Researcher: This site mixes charged side chains, many of them acidic, with a patch of leucine, methionine and phenylalanine. A binder has to cover the greasy patch without burying charges unpaired. The target is a restriction endonuclease type IV Mrr domain-containing protein from Clostridia, possibly just one domain of it.

Target sequence: MIKAQDDVDILAFDKTGKKVLLCECKFRNKPMPMEEYDDLVMAAEMFKNAEEKYLMFFSKSGFTESVKERAARENAVLLTIEDLY

Starting antibody Fv: VH: QVQLQQSGPRLVRPSQTLSLTCAISGDSISNPRYRWSWIRQSPSRGLEWLGRTGRSYEGSNYYAVSVKSRITVNPDTSRNQFTLQLNSVTPEDTALYYCARQSAGSRSGLPFAYWGQGTLVTVSS VL: QSALTQPASVSGSPGQSITISCTGTSSDIWDLALTSWYQQHPDKAPKVLLYDVNKRPSGVSSRFSGSKSGNTASLTISGLQAEDQADYHCSSLLSIYKWVFGGGTKLTVL

This is the structural model for those sequences.
């Protein structure tokens, strides 16, 4: 259960530990900026034994254009409140 | 050489706000490879990570669950320092408080290599 | 209550080897591969001994070694010396941005 005022982060591994998913959920009234994208990328670097690293972002108020462009280039998944319906 | 120098009051009354400052020399608070954290130590709880610096798009996920409703960790880039504010303190917040440099990723490999000198804060009426 | 459990105390004699355990006790500890160890002498800030389970920073004696198996990480101190008498803390990643420390272990050198 995700509360409207609480941010959520999810860390998940496959059975072998070679694939990791990092998901960050933000519930703010402004678009998620590049700083948050950068933070998750840097956090993902900590998982040195993972061969495949998957990034997913949920933002209630969407994303800045620079984040959308980078995510498309890097195949990160971006979700907004509209994607939950 | 990286050094962290702490300052702030050592006695705080219950229900008030505990405020501490950590000044950084030998590195920049804006260095993207690091974040800046507060860790406290008490006989009953040992070392307890409290939280780290956030950015303008802050999230509650940068703070320990036990204190996230009461804590703020703020950078001050103009003075190359960061602060701890812990609201609504009780005697259970009595502890030795440390600031520390926290690795933001794997490039340094050292999650907490540099620590301040410690500040013993007593919460008592 | 910490998600990492350490024994409250351990002891050994000079020249012996001792091991201090750090066990994940919660489903929130996903991977102990990011375990670090800190030595703390009285009235001093903690000093990092190991990171990433078994890596030593420059200047740390090779008498300190680390390992992990299952949900337990271990610090081994070989050739125990009187100066090794201190508190020892483990730490690991609790979630993407959050760290947790074990309760600490007091090492007594007899």
């Amino acid at each position: 259960m995700i509360k409207a005022q609480d941010d959520v982060d999810i860390l998940a591994f496959d059975k072998t530990g070679k694939k990791v998913l990092l998901c960050e959920c933000k519930f703010r009234n402004k678009p998620m900026p590049m700083e948050e994208y950068d933070d998750l990328v840097m956090a993902a670097e900590m998982f040195k034994n993972a061969e495949e690293k998957y990034l997913m972002f949920f933002s209630k108020s969407g994303f800045t254009e620079s984040v959308k462009e980078r995510a498309a280039r890097e195949n990160a998944v971006l979700l907004t409140i509209e994607d939950l319906y | 050489q990286v050094q962290l120098q702490q300052s702030g009051p050592r006695l705080v009354r219950p229900s008030q706000t505990l405020s501490l400052t950590c000044a950084i020399s030998g590195d920049s608070i804006s260095n993207p490879r690091y974040r800046w954290s507060w860790i406290r130590q008490s006989p009953s709880r040992g070392l307890e990570w409290l939280g780290r610096t956030g950015r303008s798009y802050e999230g509650s996920n940068y703070y320990a669950v036990s204190v996230k409703s009461r804590i703020t960790v703020n950078p001050d880039t103009s003075r190359n320092q960061f602060t701890l504010q812990l609201n609504s303190v009780t005697p259970e917040d009595t502890a030795l408080y440390y600031c520390a440099r926290q690795s933001a990723g794997s490039r340094s490999g050292l999650p907490f290599a540099y620590w301040g000198q410690g500040t013993l804060v007593t919460v008592s009426s | 209550q910490s998600a990492l459990t350490q024994p409250a105390s351990v002891s050994g004699s000079p020249g012996q080897s001792i091991t201090i355990s750090c066990t994940g006790t919660s489903s929130d500890i996903w991977d102990l591969a990011l375990t670090s160890w800190y030595q703390q002498h009285p009235d001093k800030a903690p000093k990092v001994l190991l990171y990433d389970v078994n890596k030593r920073p420059s200047g740390v004696s090779s008498r300190f070694s680390g390992s992990k198996s299952g949900n337990t990480a271990s610090l081994t101190i070989s050739g125990l010396q009187a100066e090794d008498q201190a508190d020892y803390h483990c730490s690991s990643l609790l979630s993407i941005y959050k760290w947790v420390f074990g309760g600490g272990t007091k090492l007594t050198v007899l």

Numbering runs sequentially along each chain, not by an antibody scheme. How do the two meet?

Modeller: All the structures and binding effects here are computed predictions, not laboratory measurements. Heavy Arg35, Arg52 and Arg55 form salt bridges with target Asp39, while the light chain covers target Leu11, Phe13, Met46 and Phe47. Each mutant is compared with the reference, the best design so far.

Researcher: If heavy S60N/light S95K, in CDR-H2 and CDR-L3, goes in, is the complex more or less stable?

Modeller: Far less stable, by prediction. In the reference, the backbone of heavy Ser60 hydrogen-bonds to target Asp7, and light Ser95 bonds to target Asp9. The mutant cannot be placed reliably on the target, so its contacts are unknown and neither replacement can be singled out.

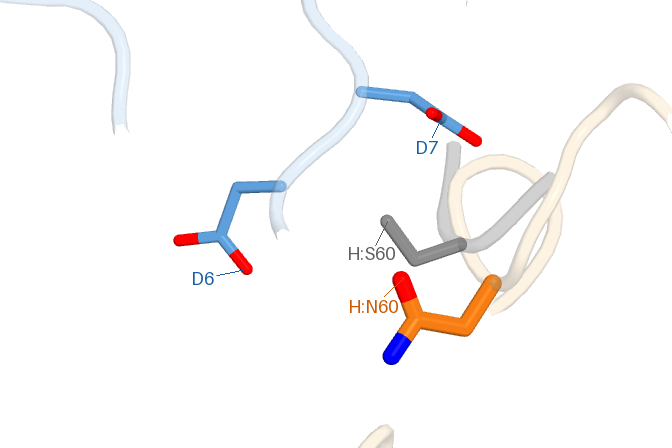
Heavy S60N laid onto the reference pose near target Asp6 and Asp7, with the old side chain gray, the new one orange and target residues blue. Only one of the repeated predictions is pictured each time, with dashes for its possible hydrogen bonds; a bond that most other predictions lack is treated as absent in the text.

Researcher: Might heavy G59Y/light Y97I, in the same two loops, bind more poorly?

Modeller: Yes, much poorer binding is expected. Heavy Gly59 only grazes the target, but light Tyr97 hydrogen-bonds to target Glu24 and rests against Asp39. No dependable arrangement emerges for the mutant. Isoleucine cannot make that side-chain bond, and the new tyrosine may crowd its loop, but both explanations are inferences.

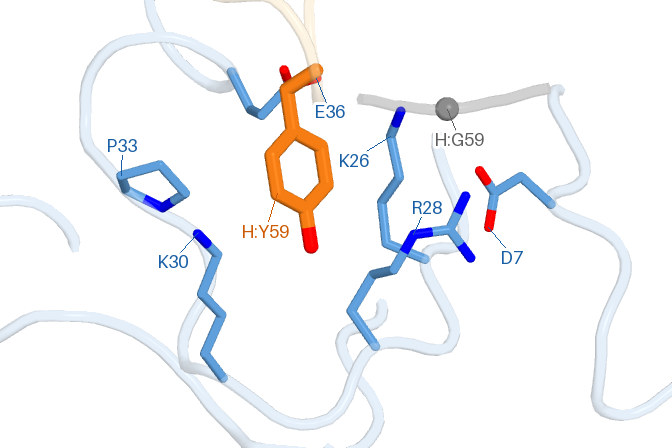
Heavy G59Y laid onto the reference pose, with target Asp7, Lys26, Arg28 and Glu36.

Researcher: Does heavy E58D/R107Y, in CDR-H2 and CDR-H3, gain or lose affinity?

Modeller: It loses a great deal of predicted affinity. Heavy Glu58 bonds through its backbone to target Arg28, and heavy Arg107 just brushes target Glu45. The mutant has no trustworthy placement, and those modest contacts don't explain so large a drop.

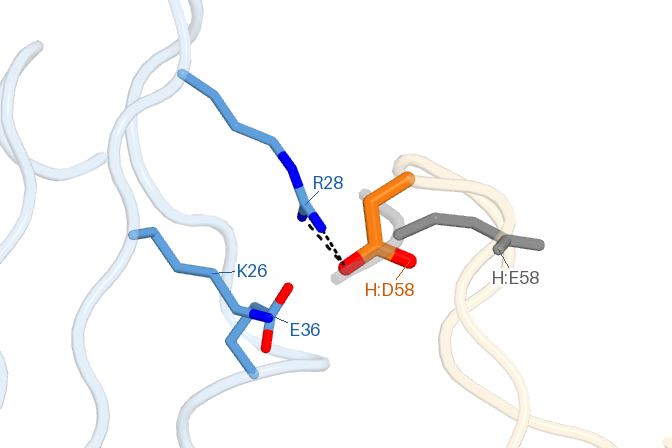
Heavy E58D with target Lys26, Arg28 and Glu36.

Researcher: Can I order heavy R33N/light Y97H without worrying about losing binding?

Modeller: Yes, binding is predicted to improve, and this becomes the reference. In CDR-H1, heavy Arg33 has no lasting contact, and asparagine only grazes target Met42. Light His97 keeps the hydrogen bond to target Glu24 without tyrosine's packing, so a smaller polar ring seems sufficient there.

The heavy chain also shifts. Its Ser56 gains a backbone bond to target Glu35, and its Ser60 trades target Asp7 for Lys26 and Glu36, which lose their bonds to heavy Asn61 and Tyr62. The credit belongs to the pair.

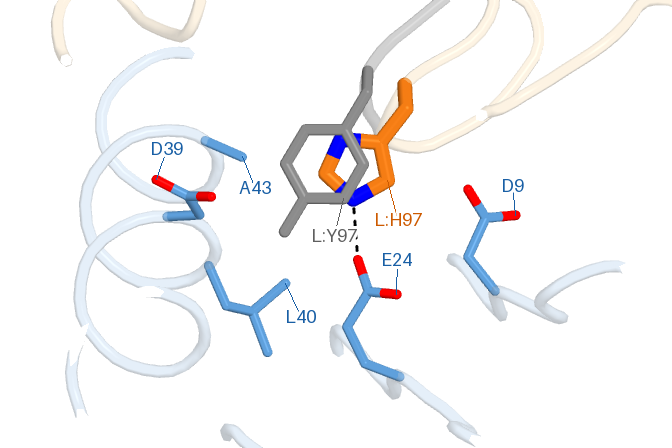
Light Y97H with target Asp9, Glu24, Asp39, Leu40 and Ala43.

Researcher: Would heavy S60R alone make the complex more or less stable?

Modeller: Much less stable in the model. Heavy Ser60 now hydrogen-bonds to target Lys26 and Glu36, and with arginine no convincing complex forms. A long, positive side chain may be repelled by target Lys26 and Arg28.

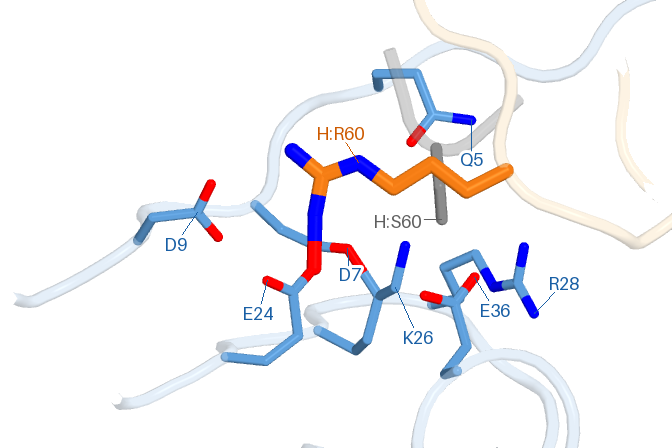
Heavy S60R with target residues including Asp7, Lys26, Arg28 and Glu36.

Researcher: Should I expect poorer binding from heavy G54A/light L34P?

Modeller: No, it is predicted to bind better, and both replacements carry forward. In CDR-H2, heavy Ala54 brushes target Glu35, where glycine has no steady partner. In CDR-L1, light Pro34 keeps leucine's contact with target Met46 but not Phe47.

Heavy Arg35 and Ala104 now lie against target Met42, and light Ile29 against target Leu11. Light Trp30 leaves target Phe13, and light Ile96 loses its backbone bond to target Asp9. Both replacements restrict backbone motion, which may settle the loops for better packing, though their effects can't be separated.

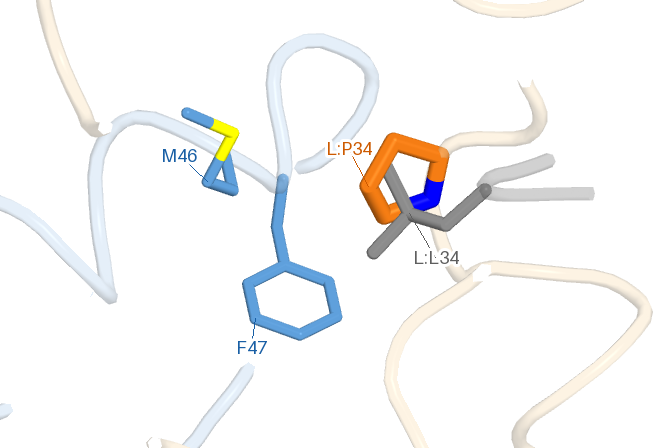
Light L34P with target Met46 and Phe47.

Researcher: Explain whether heavy S60T gains or loses affinity.

Modeller: Neither; predicted affinity is conserved, so the reference stays. Threonine keeps a hydroxyl and reproduces serine's present hydrogen bonds to target Lys26, Arg28 and Glu36. Heavy Arg35 slips off target Met42 at no evident cost.

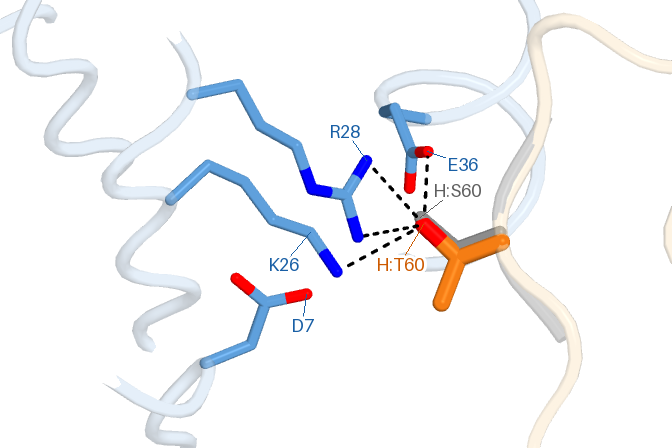
Heavy S60T with target Asp7, Lys26, Arg28 and Glu36.

Researcher: Is heavy G59N safe to order?

Modeller: Yes, binding is expected to hold steady. Where glycine hardly reaches the target, asparagine hydrogen-bonds to its Lys26 and Glu36, and heavy Tyr57 gains packing nearby. Losses may offset this: heavy Ser60 gives up target Lys26, heavy Arg55 its salt bridge to target Asp38, and heavy Arg35 its contact with target Met42. Glycine stays.

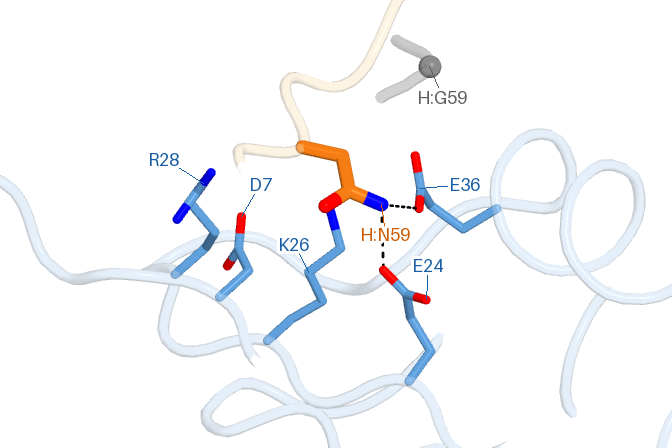
Heavy G59N, the old binder laid onto the new pose, with target Lys26, Arg28 and Glu36.

Researcher: With heavy R35A/E58W, is the complex more or less stable?

Modeller: Less stable, as modelled. In CDR-H1, alanine loses arginine's salt bridge to target Asp39 and its packing against Met42. Heavy Arg52 also releases Asp39, while heavy Arg55 switches to it from target Asp38. Heavy Trp58 rests on target Pro33, which glutamate only skims. Reduced charge pairing is a plausible cause, but neither replacement is isolated.

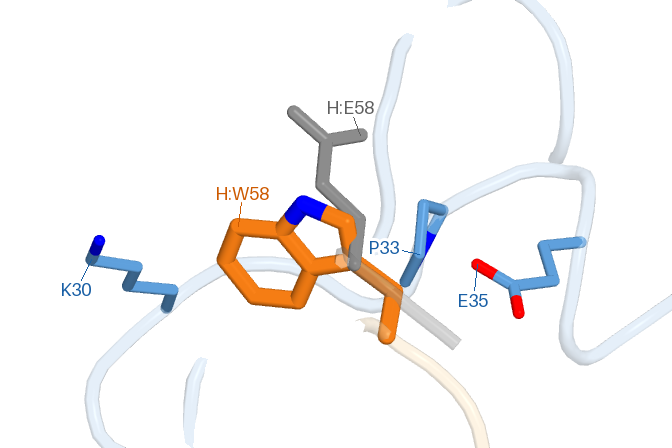
Heavy E58W with target Lys30, Pro33 and Glu35.

Researcher: Might heavy A54K/S60Y bind more poorly?

Modeller: No, predicted binding is similar, and the reference stands. Heavy Lys54, like alanine, only brushes target Glu35. Heavy Tyr60 keeps the backbone bond to target Glu36 and exchanges serine's side-chain bonds for packing against target Lys26, Arg28, Lys30, Pro33 and Glu36. A large neutral residue apparently fits here, at least in this pair.

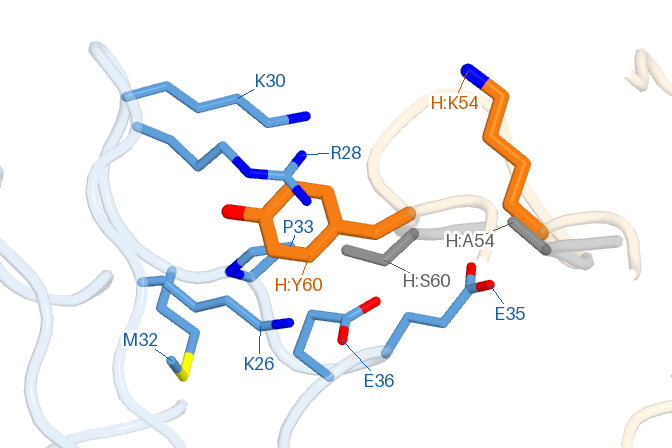
Heavy A54K/S60Y with target Lys26, Arg28, Pro33, Glu35 and Glu36.

Researcher: Does heavy G109L, in CDR-H3, gain or lose affinity?

Modeller: Neither, according to the prediction. Glycine and leucine both lack a steady target contact, so the added hydrophobic surface seems to have nothing to cover. It isn't kept.

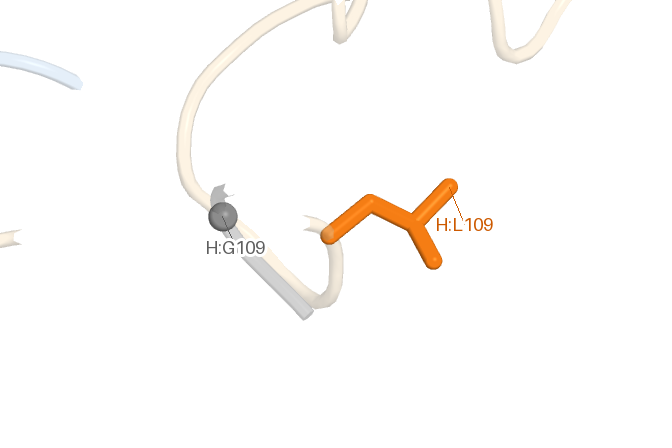
Heavy G109L, the old binder laid onto the new pose, with no target residue close enough to draw.

Researcher: Can I order its neighbour, heavy S108Y, without losing binding?

Modeller: Yes, modelled binding holds level, leaving the reference as it is. Neither serine nor tyrosine engages the target. Target Lys48 gains a hydrogen bond from heavy Ser106 and loses packing from light Asp52, perhaps an even exchange.

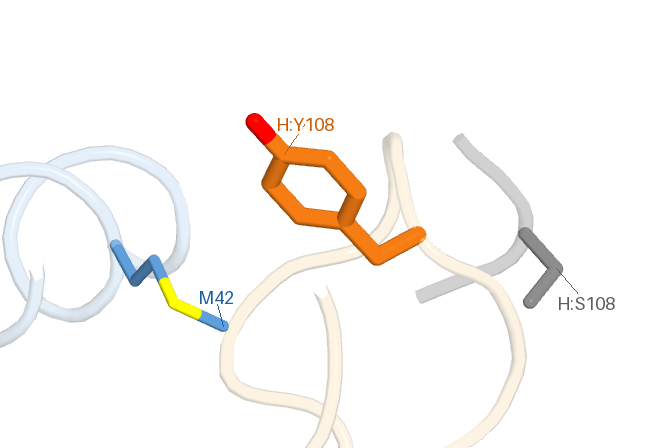
Heavy S108Y, the old binder laid onto the new pose, with target Met42.

Researcher: Would heavy R52K/light L93I raise or lower the stability of the complex?

Modeller: Predicted stability is about equal, so neither is adopted. In CDR-L3, isoleucine covers target Met46 and Phe47 just as leucine does. In CDR-H2, lysine loses arginine's salt bridge to target Asp39, and some packing elsewhere lapses, including light Trp99 on target Met46. That bridge appears dispensable in this combination.

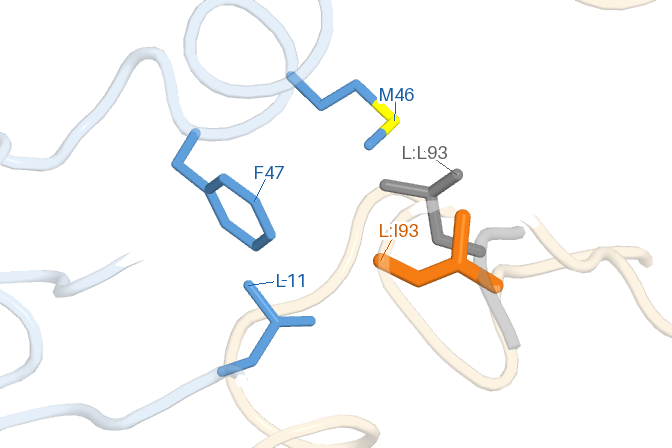
Light L93I with target Leu11, Met46 and Phe47.

Researcher: Is heavy Y34F/S60T likely to bind more poorly?

Modeller: No, similar binding is expected, and the reference is unchanged. Heavy position 34, in CDR-H1, makes no lasting contact with either ring. Heavy Thr60 keeps its bonds to target Glu36 but here lacks those to Lys26 and Arg28, suggesting that those two aren't essential.

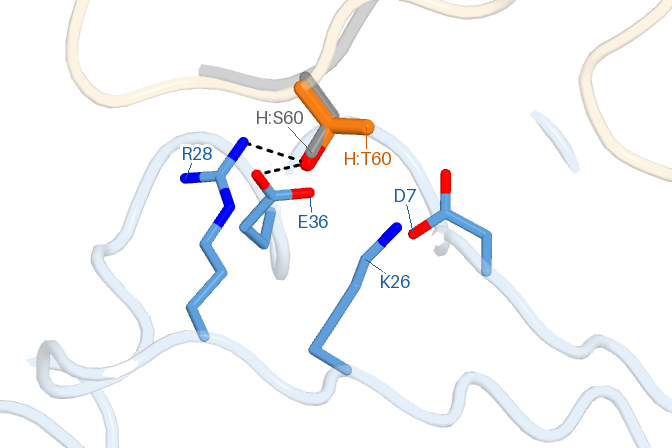
Heavy S60T in this pair, with target Asp7, Lys26, Arg28 and Glu36.

Researcher: Explain whether light P34Q/H97Y gains or loses affinity.

Modeller: It loses predicted affinity and is set aside. Light Gln34 still lies against target Met46 and adds a bond to its backbone. Light Tyr97 keeps the bond to target Glu24 and adds contacts with Leu40 and Ala43.

Elsewhere, light Trp30 regains target Phe13, but heavy Arg35, heavy Ser56 and light Ile29 lose contacts with target Met42, Glu35 and Leu11, respectively. Richer local contacts may come at the expense of the wider fit.

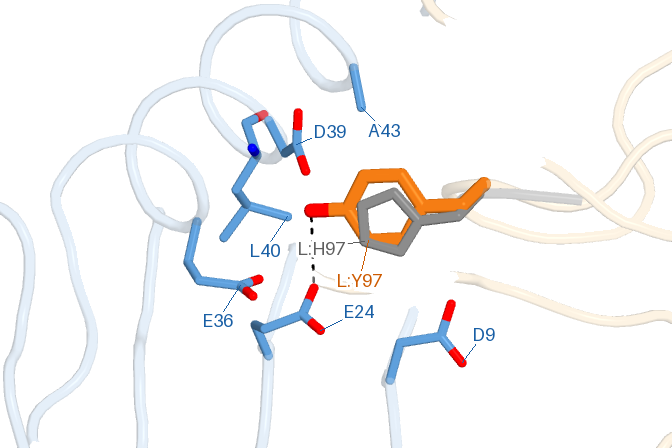
Light H97Y with target Glu24, Asp39, Leu40 and Ala43.

Researcher: Can I order light L32I, in CDR-L1, without risking binding?

Modeller: Yes, binding is expected to improve, and this is the new reference. Leucine lies against target Phe13 and Gly17, whereas isoleucine contacts both Phe13 and Phe47. Light Asp28 also reaches target Phe13, and light His97 target Asp9. As the only replacement, it earns the credit; branching nearer the backbone probably fits the two aromatic rings better.

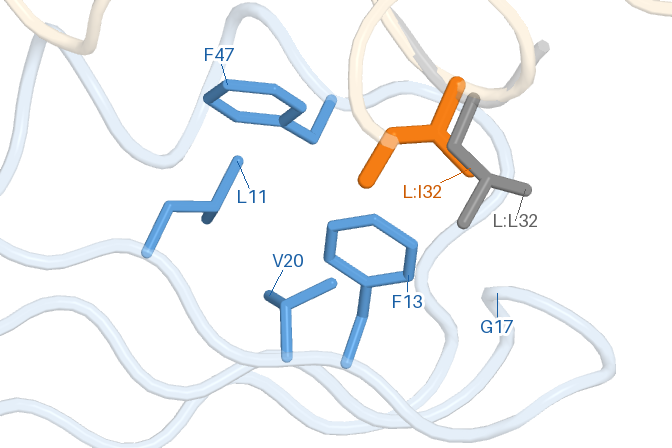
Light L32I with target Leu11, Phe13, Gly17, Val20 and Phe47.

Researcher: If heavy Y57R goes into CDR-H2, is the complex more or less stable?

Modeller: About equally stable in the prediction, so tyrosine stays. Although heavy Tyr57 lies against the target in the starting design, it has no steady contact in this reference, and arginine finds none either.

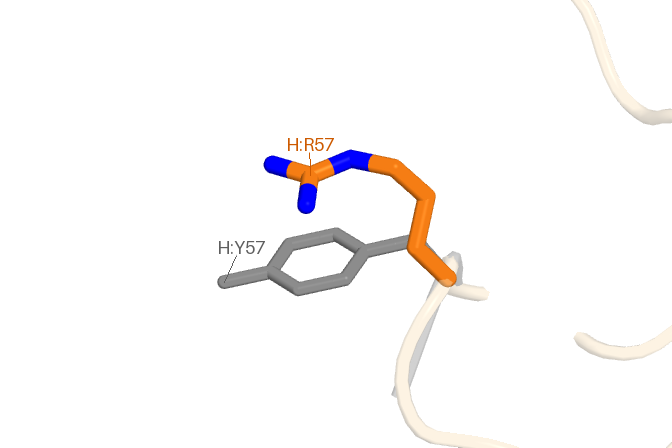
Heavy Y57R, with no target residue near enough to draw.

Researcher: Might heavy R52Y/light S95D bind more poorly?

Modeller: Yes, far poorer binding is predicted. Heavy Arg52 pairs with target Asp39, and light Ser95 grazes target Asp9; the mutant has no reliable placement. Losing the salt bridge seems insufficient as a cause, since the lysine mutant tolerates that. Tyrosine's rigid ring, or repulsion between light Asp95 and target Asp9, could be responsible.

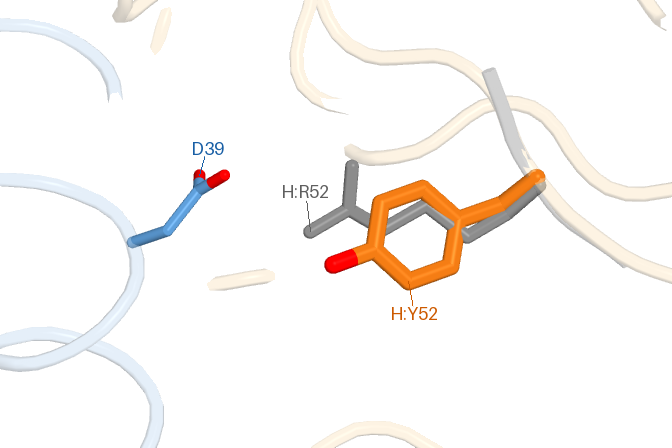
Heavy R52Y laid onto the reference pose, with target Asp39.

Researcher: Which design comes out best overall?

Modeller: The one carrying heavy R33N/G54A and light L32I/L34P/Y97H. It is predicted to bind far better than the start, with a confidently modelled interface.

Its sequence: VH: QVQLQQSGPRLVRPSQTLSLTCAISGDSISNPNYRWSWIRQSPSRGLEWLGRTARSYEGSNYYAVSVKSRITVNPDTSRNQFTLQLNSVTPEDTALYYCARQSAGSRSGLPFAYWGQGTLVTVSS VL: QSALTQPASVSGSPGQSITISCTGTSSDIWDIAPTSWYQQHPDKAPKVLLYDVNKRPSGVSSRFSGSKSGNTASLTISGLQAEDQADYHCSSLLSIHKWVFGGGTKLTVL

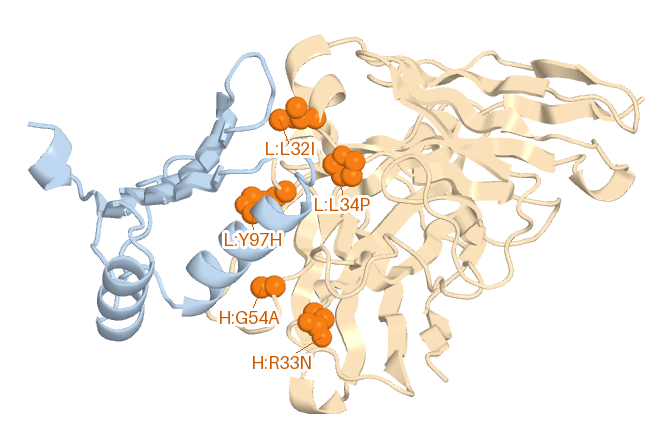
The whole final complex, target pale blue and binder pale orange, with side chains that differ from the start as orange spheres.

Researcher: What does this target want from a binder?

Modeller: The predictions favor compact hydrophobic side chains over target Leu11, Phe13, Met46 and Phe47, supplied by light Ile29, Ile32, Pro34, Leu93 and Ile96, with help from light Trp99. For target Asp38 and Asp39, they favor positive partners in heavy Arg35, Arg52 and Arg55, though the Arg52 bridge can be spared. Neutral hydrogen bonders serve the other charges: light His97 at target Glu24, heavy Ser56 at target Glu35, and heavy Ser60 or threonine at target Glu36.

They argue against arginine at heavy 60. With less certainty, because the replacements come in pairs, they also discourage removing heavy Arg35, putting either charge at light 95, placing tyrosine at heavy 52 or 59, and combining heavy E58D/R107Y or light P34Q/H97Y. Bulk that doesn't reach the target brings no predicted gain, and a new contact has to be weighed against those it displaces.